A binder for this site must cover nonpolar side chains on a set of β-strands while accommodating the acidic and basic groups around them. Burying hydrocarbon is generally favorable, but burying a charge without a partner is costly. The target is a WD40 repeat domain-containing protein from Streptomyces, possibly a single domain of it.

Target sequence: MAISPDGAWLATASEDKTVRIWDRASGTCTATLIGHTSGVRSVAISPDGTWLATASSDGTVRVWDPVSGTCTATLTRHTGEAWSVAISPDGTWLATTDGYDGTVRVWDRASGNCTATLTGHTDRVRSVAISPDGTWLATASEDETVRIWDRASGTCTNTLTRHTDKVWSVAISPDGTWLATASEDETVRIWDAGNHRVLTLVRADGPLYSCLWAPDGRSIAVAGDRGLYLYKFHP

The starting design is an 82-residue minibinder that meets the target with its third strand, a loop and a helix.

Starting sequence: DDDDDEEVEVVDEEIELGDGQKYSINLEFTAKFDDDGVELDMKVSVKNEKGKKISREDAKDLLEFVYFLFTQVYKKKKKKKQ

A model of the two together, with the target as the first chain:
Amino acid sequence: MAISPDGAWLATASEDKTVRIWDRASGTCTATLIGHTSGVRSVAISPDGTWLATASSDGTVRVWDPVSGTCTATLTRHTGEAWSVAISPDGTWLATTDGYDGTVRVWDRASGNCTATLTGHTDRVRSVAISPDGTWLATASEDETVRIWDRASGTCTNTLTRHTDKVWSVAISPDGTWLATASEDETVRIWDAGNHRVLTLVRADGPLYSCLWAPDGRSIAVAGDRGLYLYKFHP
Amino acid sequence: DDDDDEEVEVVDEEIELGDGQKYSINLEFTAKFDDDGVELDMKVSVKNEKGKKISREDAKDLLEFVYFLFTQVYKKKKKKKQ
């Protein structure tokens, strides 16, 4: 599920291979996005709310106009399932993950061309996050690592190796100063984005699958197999 | 003023996700107002078919939904403080 920046509409992915657009106020379905040939895994809405991207087990990422329901681009270089998609803060490029070859791909929005392939992970990449200033990315992988990438050069600048099992999710704080990482190892870790040191960890009672920074930049919302949690971070 | 320190708001929502699971979500917000603006705390409770684990896919969607509800309450409280 993804919610538009103004909160007026949302997009839901389904195992029936469609994405549905819903008017939030009325609760009515206003469009059905048809084209994927397998389940939809990830949905991202552009920062201006005028387009969205969908990643599917069919190995494609599709770009859509949410008003017309029209697919405007199909990104096809994935060797397996496409698990995650993130849109840059200025809306000019996207990052996508591949379920088989451990790569992350960067795409120019206007041309639809793949402009970089980020290699280094040795297992599936499950989550990609783009820094608020658009200059770097973080990726979380089943190889138990998080990797940090310079956008301009496409090079991995750091590998974060403290987790002891699959890393399902990575999130960058609103001001870009912190990272949160959630793992099968039953921890969420908070990292300094500048020096990549672990600042704190919180141990849960089961696997953790997703994390997001709250808008105040001081709280981490985390979801796992046992529930949802809010942790306050005090630097 | 001695009445300006805290407001409590409770949000109860139900959502059905793509695996057919129904979730009851209870959020209790505590808003504290000070010279710097509003501090919003949240307690969350999620209930599904008693004792069932939350799938990875549902965990992501639940978190996005809860994040949205938090953001809506936060904006509401900031606007009120103006």

All structures and outcomes described here are computed predictions, and none has been measured. Each mutant is made from the running best and compared with it. Substitutions are always in the binder.

## Mutant 1

Lys53 to Tyr, Arg56 to Leu and Val66 to Phe give a mutant far inferior by the score. Originally, Lys53 forms a salt bridge with target Asp225, Arg56 lies against target Trp168 and Tyr209, and Val66 meets target Leu228. The mutant cannot be placed reliably. A lost charge pair or crowding by phenylalanine could contribute.

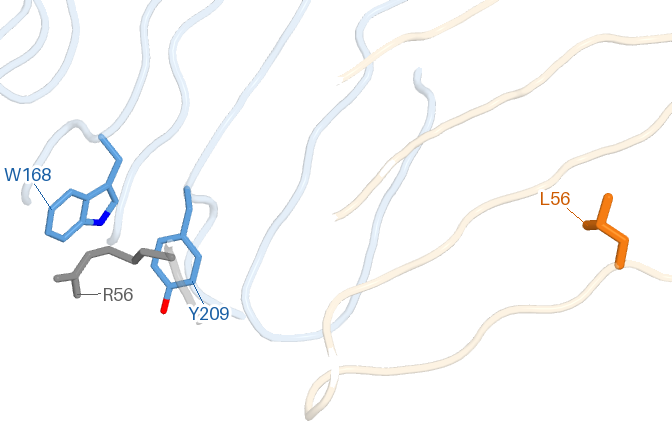
Arg56 to Leu, overlaid on the earlier pose, with the old side chain gray, the new one orange, and target Trp168 and Tyr209 blue. The close-ups each come from a single predicted structure, whose polar contacts are dashed; the discussion ignores those that don't recur across predictions.

## Mutant 2

Val44 to Thr with Leu62 to Glu scores as far inferior. Both original side chains cover target Leu228, and Val44 also reaches target Tyr229. No dependable arrangement of the complex emerges, plausibly because a hydroxyl and a carboxylate are poorly suited to this nonpolar patch.

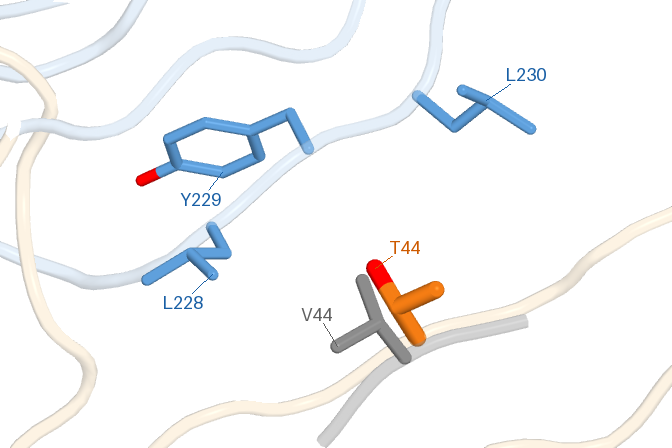
Val44 to Thr, overlaid on the earlier pose, beside target Leu228, Tyr229 and Leu230.

## Mutant 3

With Glu64 to Gln and Phe65 to Tyr, the design is superior by the score and becomes the running best. Before and after, position 64 only grazes target Met1, Ile3 and Leu212, and position 65 grazes target Met1. Elsewhere, binder Leu40 gains a backbone hydrogen bond to target Lys232, and binder Lys53 no longer sits close to the like-charged target Arg226. Removing a charge near nonpolar residues may help, but neither substitution is tested alone.

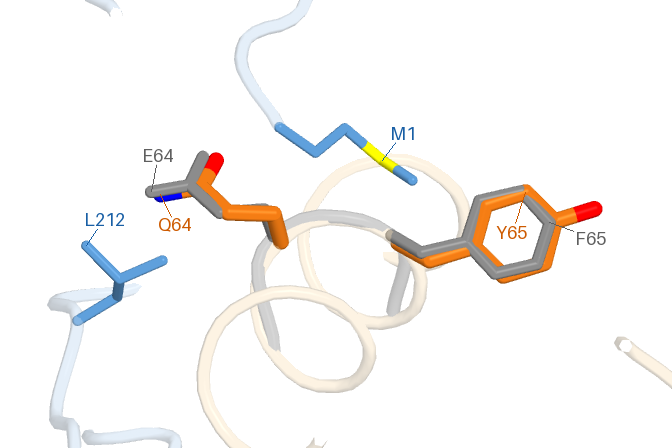
Glu64 to Gln and Phe65 to Tyr, with target Met1 and Leu212.

## Mutant 4

Arg56 to Trp, Lys60 to Leu and Gln64 to Phe prove far inferior. In the running best, Arg56 rests on target Trp168 and Tyr209, Lys60 skims target Arg41, Ser42 and Ser210, and Gln64 makes only glancing contacts. The mutant's placement is uncertain, so contacts cannot show why these more hydrophobic side chains fare poorly.

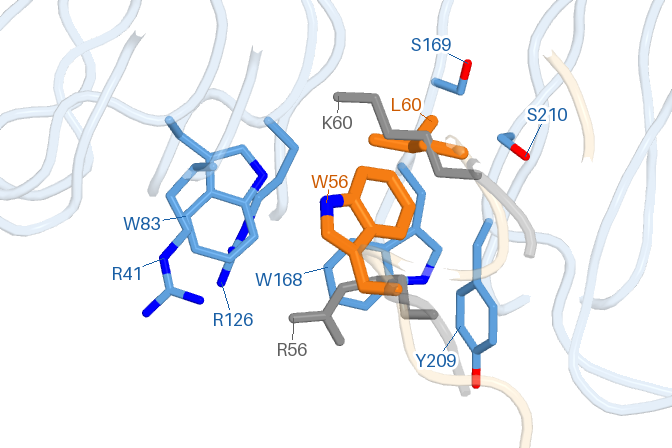
Arg56 to Trp and Lys60 to Leu, among target residues including Arg41, Trp168, Tyr209 and Ser210.

## Mutant 5

Glu39 to Asp and Tyr67 to Val make a superior design, and both are carried forward. The shorter acid keeps the salt bridge to target Lys232. Tyrosine spans target Leu212 through Pro215, whereas valine touches only Leu212, and binder Phe70 now reaches target Asp216. A smaller residue at 67 may let the helix settle more comfortably, although the credit could also belong to Asp39.

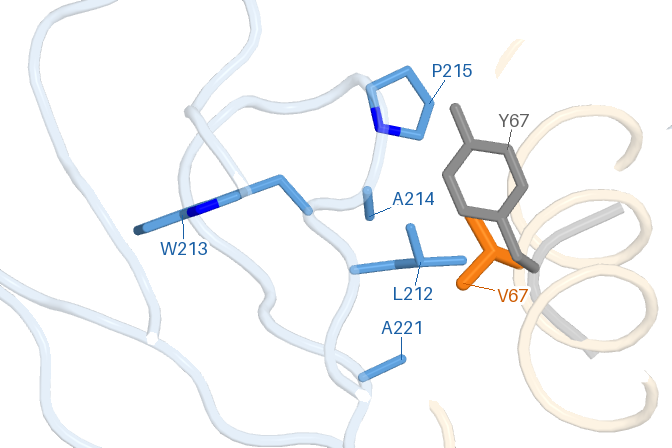
Tyr67 to Val, with target Leu212 through Pro215 and Ala221.

## Mutant 6

Ala59 to Gln with Val67 to Ile leaves the score essentially unchanged, and neither is kept. Position 59 trades target Ala223 for Tyr209, while isoleucine adds target Ala214 and Ala221 to the Leu212 contact. Losses elsewhere, including the salt bridge from binder Lys53 to target Asp225, may offset the extra packing.

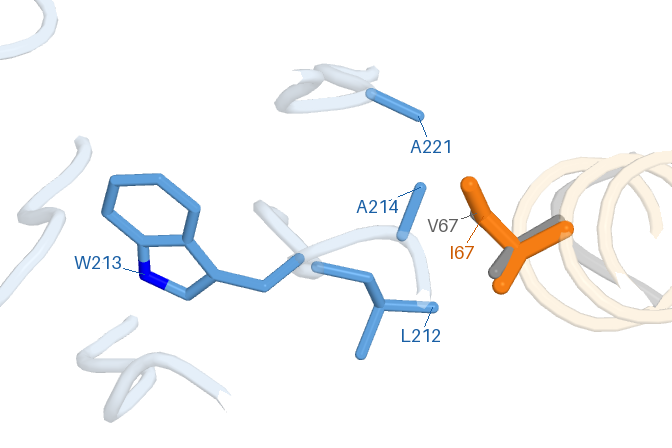
Val67 to Ile, with target Leu212, Trp213, Ala214 and Ala221.

## Mutant 7

After Lys53 to Arg and Gln64 to Arg, the score is about level, so the running best stands. Arg53 preserves the salt bridge with target Asp225 but approaches the positive target Arg226. Arg64 retains glutamine's contact with target Leu212 and adds a hydrogen bond to the backbone of target Met1, with no net benefit to the mutant.

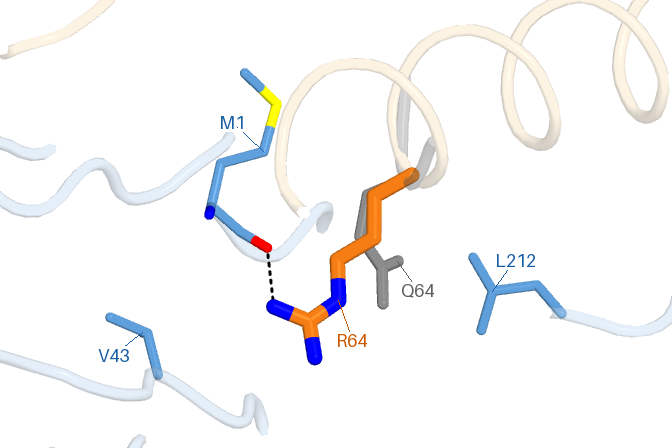
Gln64 to Arg, with target Met1, Val43 and Leu212.

## Mutant 8

Ile54 to Gln plus Leu63 to Phe is far inferior by the score. Position 54 loses its backbone hydrogen bond to target Asp225 and its contact with target Gly227. Phenylalanine meets the same target residues as leucine: Ser210 through Leu212, Ala221 through Ala223, and Leu228. The rigid ring may fit this surface poorly, or the altered loop may be responsible.

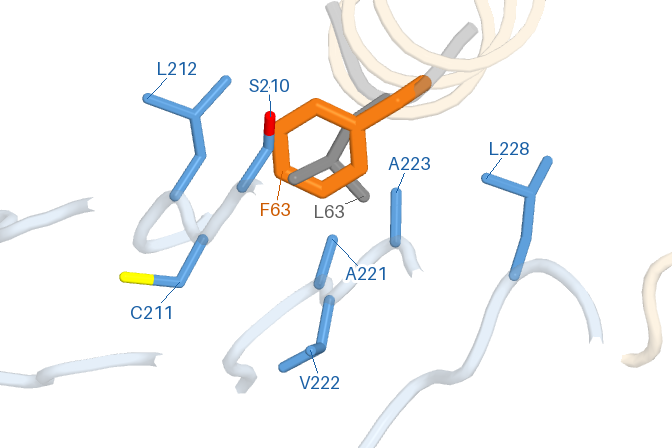
Leu63 to Phe, with target Ser210 through Leu212, Ala221 through Ala223, and Leu228.

## Mutant 9

Combining Val46 to Lys with Leu62 to Glu yields a far inferior design. Position 46 lets go of target Leu228, as does binder Val44, while Glu62 stays against it in leucine's place. Holding a carboxylate against hydrocarbon probably costs hydration without compensation, an inference that also fits mutant 2.

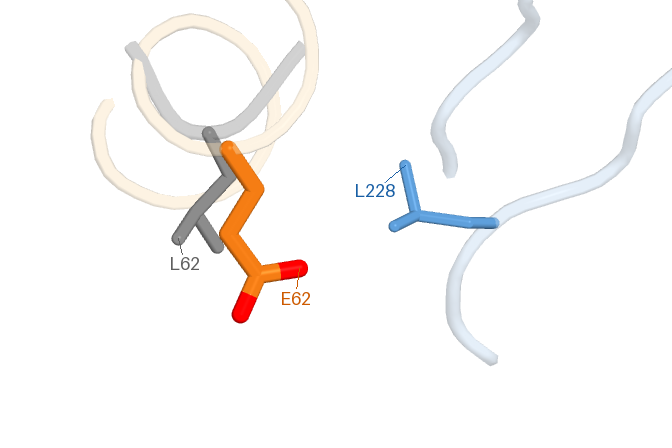
Leu62 to Glu, beside target Leu228.

## Mutant 10

Leu62 to Pro, Gln64 to Ala and Tyr65 to Arg are together inferior by a wide margin. The replaced residues touch target Leu228, Leu212 and Met1, respectively, and the new complex cannot be modelled with confidence. Proline is a reasonable suspect, since it lacks the amide hydrogen needed within a helix.

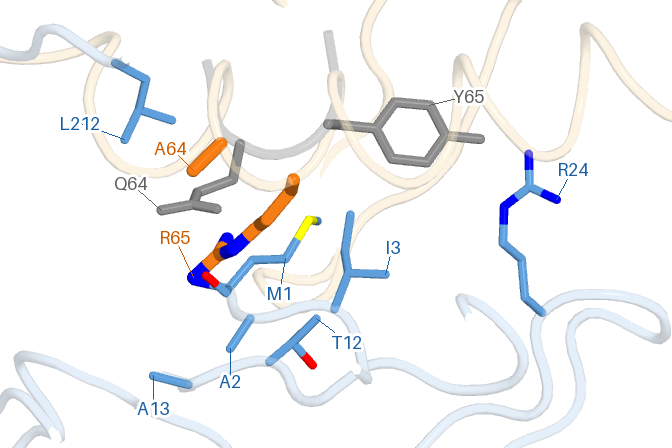
Tyr65 to Arg and Gln64 to Ala, overlaid on the earlier pose, near target Met1, Ile3, Arg24 and Leu212.

## Mutant 11

The mutant carrying Asp61 to Val, Leu63 to Met and Phe70 to Ile is far inferior. Valine still touches target Met1 but cannot make aspartate's hydrogen bond to its backbone. Methionine keeps leucine's partners. Isoleucine retains target Leu230 while giving up target Ala214, Pro215 and Asp216. Either the missing hydrogen bond or the shorter reach at 70 could matter.

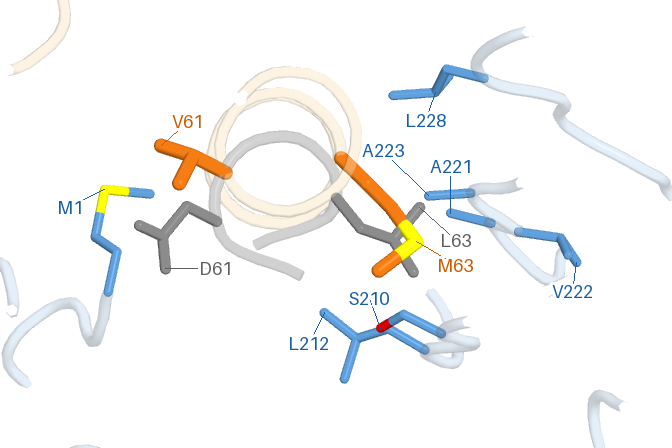
Leu63 to Met and Asp61 to Val, with target residues including Met1, Leu212 and Leu228.

## Mutant 12

Glu57 to Gly and Val67 to Ala make no clear difference to the score and are not retained. Position 57 has no stable target partner in either form, and alanine only brushes target Leu212, where valine sits firmly. Extensive contact at 67 thus appears dispensable.

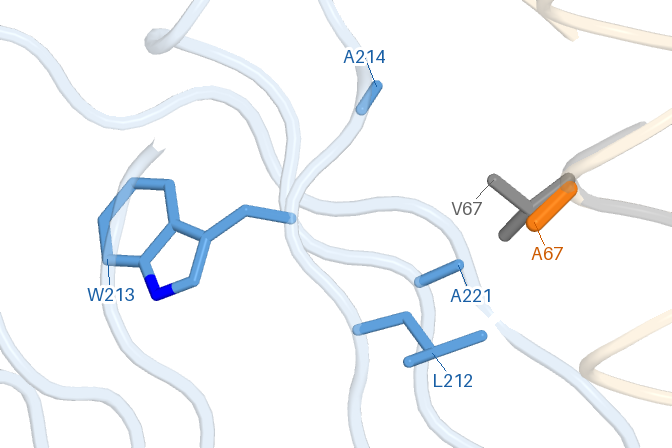
Val67 to Ala, with target Leu212, Trp213, Ala214 and Ala221.

## Mutant 13

Lys53 to Asn, Val67 to Trp and Phe70 to Lys produce an inferior design. Asparagine touches target Asp225 without the salt bridge. Tryptophan extends beyond target Leu212 to Ala214 and Pro215, former partners of Phe70, while Lys70 has no lasting contact. Binder Asp39 and Leu40 also lose their bonds to target Lys232. The added ring apparently cannot compensate.

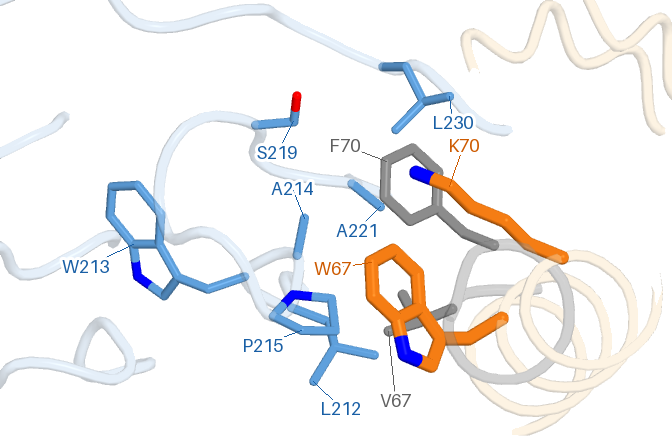
Val67 to Trp and Phe70 to Lys, with target residues including Leu212, Ala214, Pro215 and Leu230.

## Mutant 14

Ile54 to Val with Leu63 to Lys roughly ties the running best, which stays. Position 54 loses its hold on target Asp225 and Gly227. Lysine keeps all of leucine's partners except target Val222 and hydrogen-bonds to target Ser210. Its flexible hydrocarbon stem may stand in for leucine while its amine finds a polar partner. The loss of contact at 54 is therefore unlikely to explain mutant 8 alone.

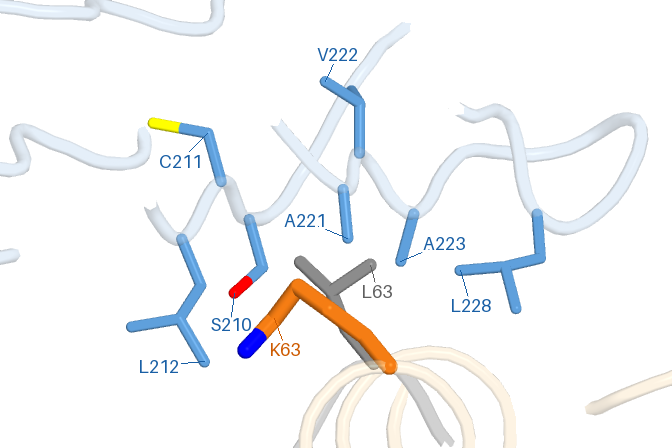
Leu63 to Lys, with target Ser210 through Leu212, Ala221 through Ala223, and Leu228.

## Mutant 15

Glu16 to Lys, Asp19 to Asn and Arg56 to Pro are superior by the score, and all enter the running best. Position 16 still has no steady target contact, while Asn19 now skims target Ala13 and Glu15. Proline keeps arginine's contacts with target Trp168 and Tyr209 without placing a positive charge near target Arg126. Binder Glu57 also gains a salt bridge to target Arg41. Better electrostatics is a plausible cause, though no substitution is isolated.

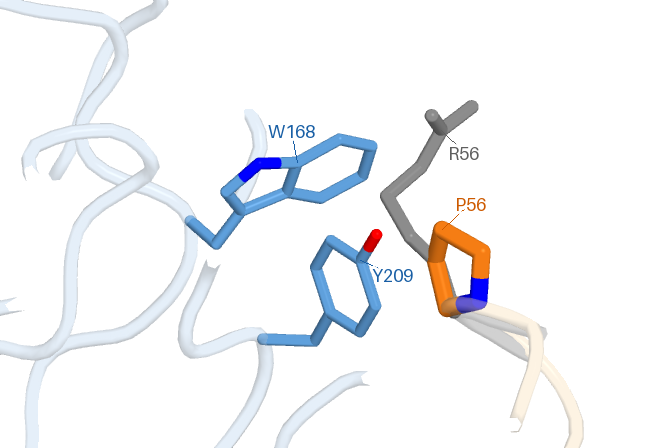
Arg56 to Pro, with target Trp168 and Tyr209.

## Mutant 16

Lys53 to Pro and Phe70 to Trp leave the design far inferior. Proline loses lysine's packing and salt bridge with target Asp225. Tryptophan keeps target Ala214 and Pro215 but loses Asp216 and Leu230, and the binder's Glu57 salt bridge disappears. A constrained loop or an oversized ring may shift the interface.

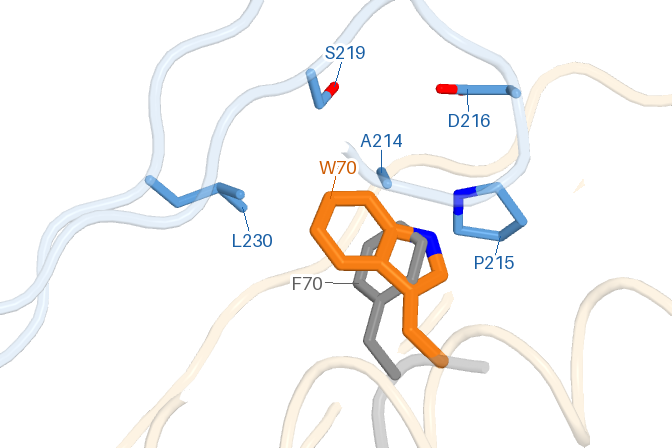
Phe70 to Trp, with target Ala214, Pro215, Asp216, Ser219 and Leu230.

## Mutant 17

With Leu40 to Phe and Glu57 to Asp, the mutant is inferior by the score and is not kept. The backbone hydrogen bond from position 40 to target Lys232 survives. Aspartate, one methylene shorter than glutamate, scarcely reaches target Arg41, and the salt bridge is lost. That may explain the result, though phenylalanine could carry its own cost.

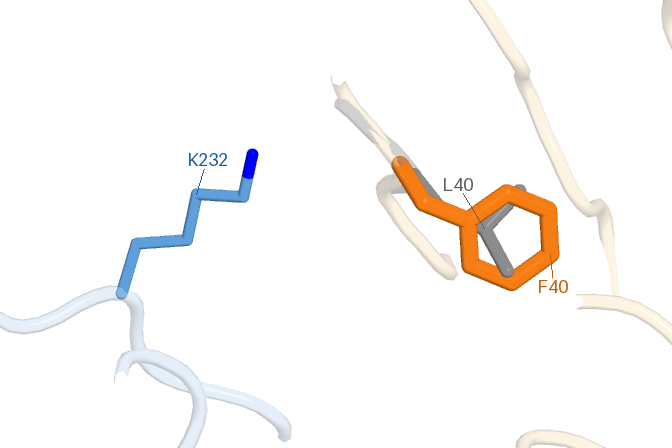
Leu40 to Phe, beside target Lys232.

## The resulting design

The overall best combines mutants 3, 5 and 15: Glu16 to Lys, Asp19 to Asn, Glu39 to Asp, Arg56 to Pro, Glu64 to Gln, Phe65 to Tyr and Tyr67 to Val. It is far superior to the start by the score, and its interface is predicted with confidence.

Final sequence: DDDDDEEVEVVDEEIKLGNGQKYSINLEFTAKFDDDGVDLDMKVSVKNEKGKKISPEDAKDLLQYVVFLFTQVYKKKKKKKQ

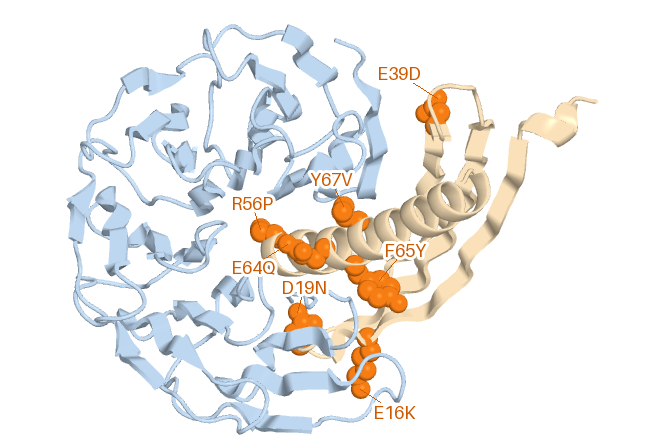
The final complex, with the target pale blue, the binder pale orange, and side chains that differ from the start as orange spheres.

## What this target wants

The predictions favor a nonpolar center, with binder Val44, Val46, Leu62 and Val66 around target Leu228, and binder Met42 and Phe70 on target Leu230. Binder position 63 suits leucine and appears to tolerate lysine. The helix does best with compact residues at 56 and 67: proline against target Trp168 and Tyr209, and a small or medium aliphatic side chain by target Leu212.

Around this center, the favored design pairs binder Asp39 with target Lys232, binder Glu57 with target Arg41, and binder Lys53 with target Asp225, although that last bridge can be lost without a net penalty. Binder Leu40 and Asp61 add hydrogen bonds to target Lys232 and Met1, respectively.

Because every mutant combines substitutions, individual warnings remain inferences. The predictions disfavor polar or charged replacements at binder positions 44, 46 and 62, proline at 53 or 62, phenylalanine at 63, and replacing Phe70. Added hydrophobic bulk brings no predicted gain in these mutants, so the safer choice is a side chain sized to its patch, with charges placed where they can find a partner.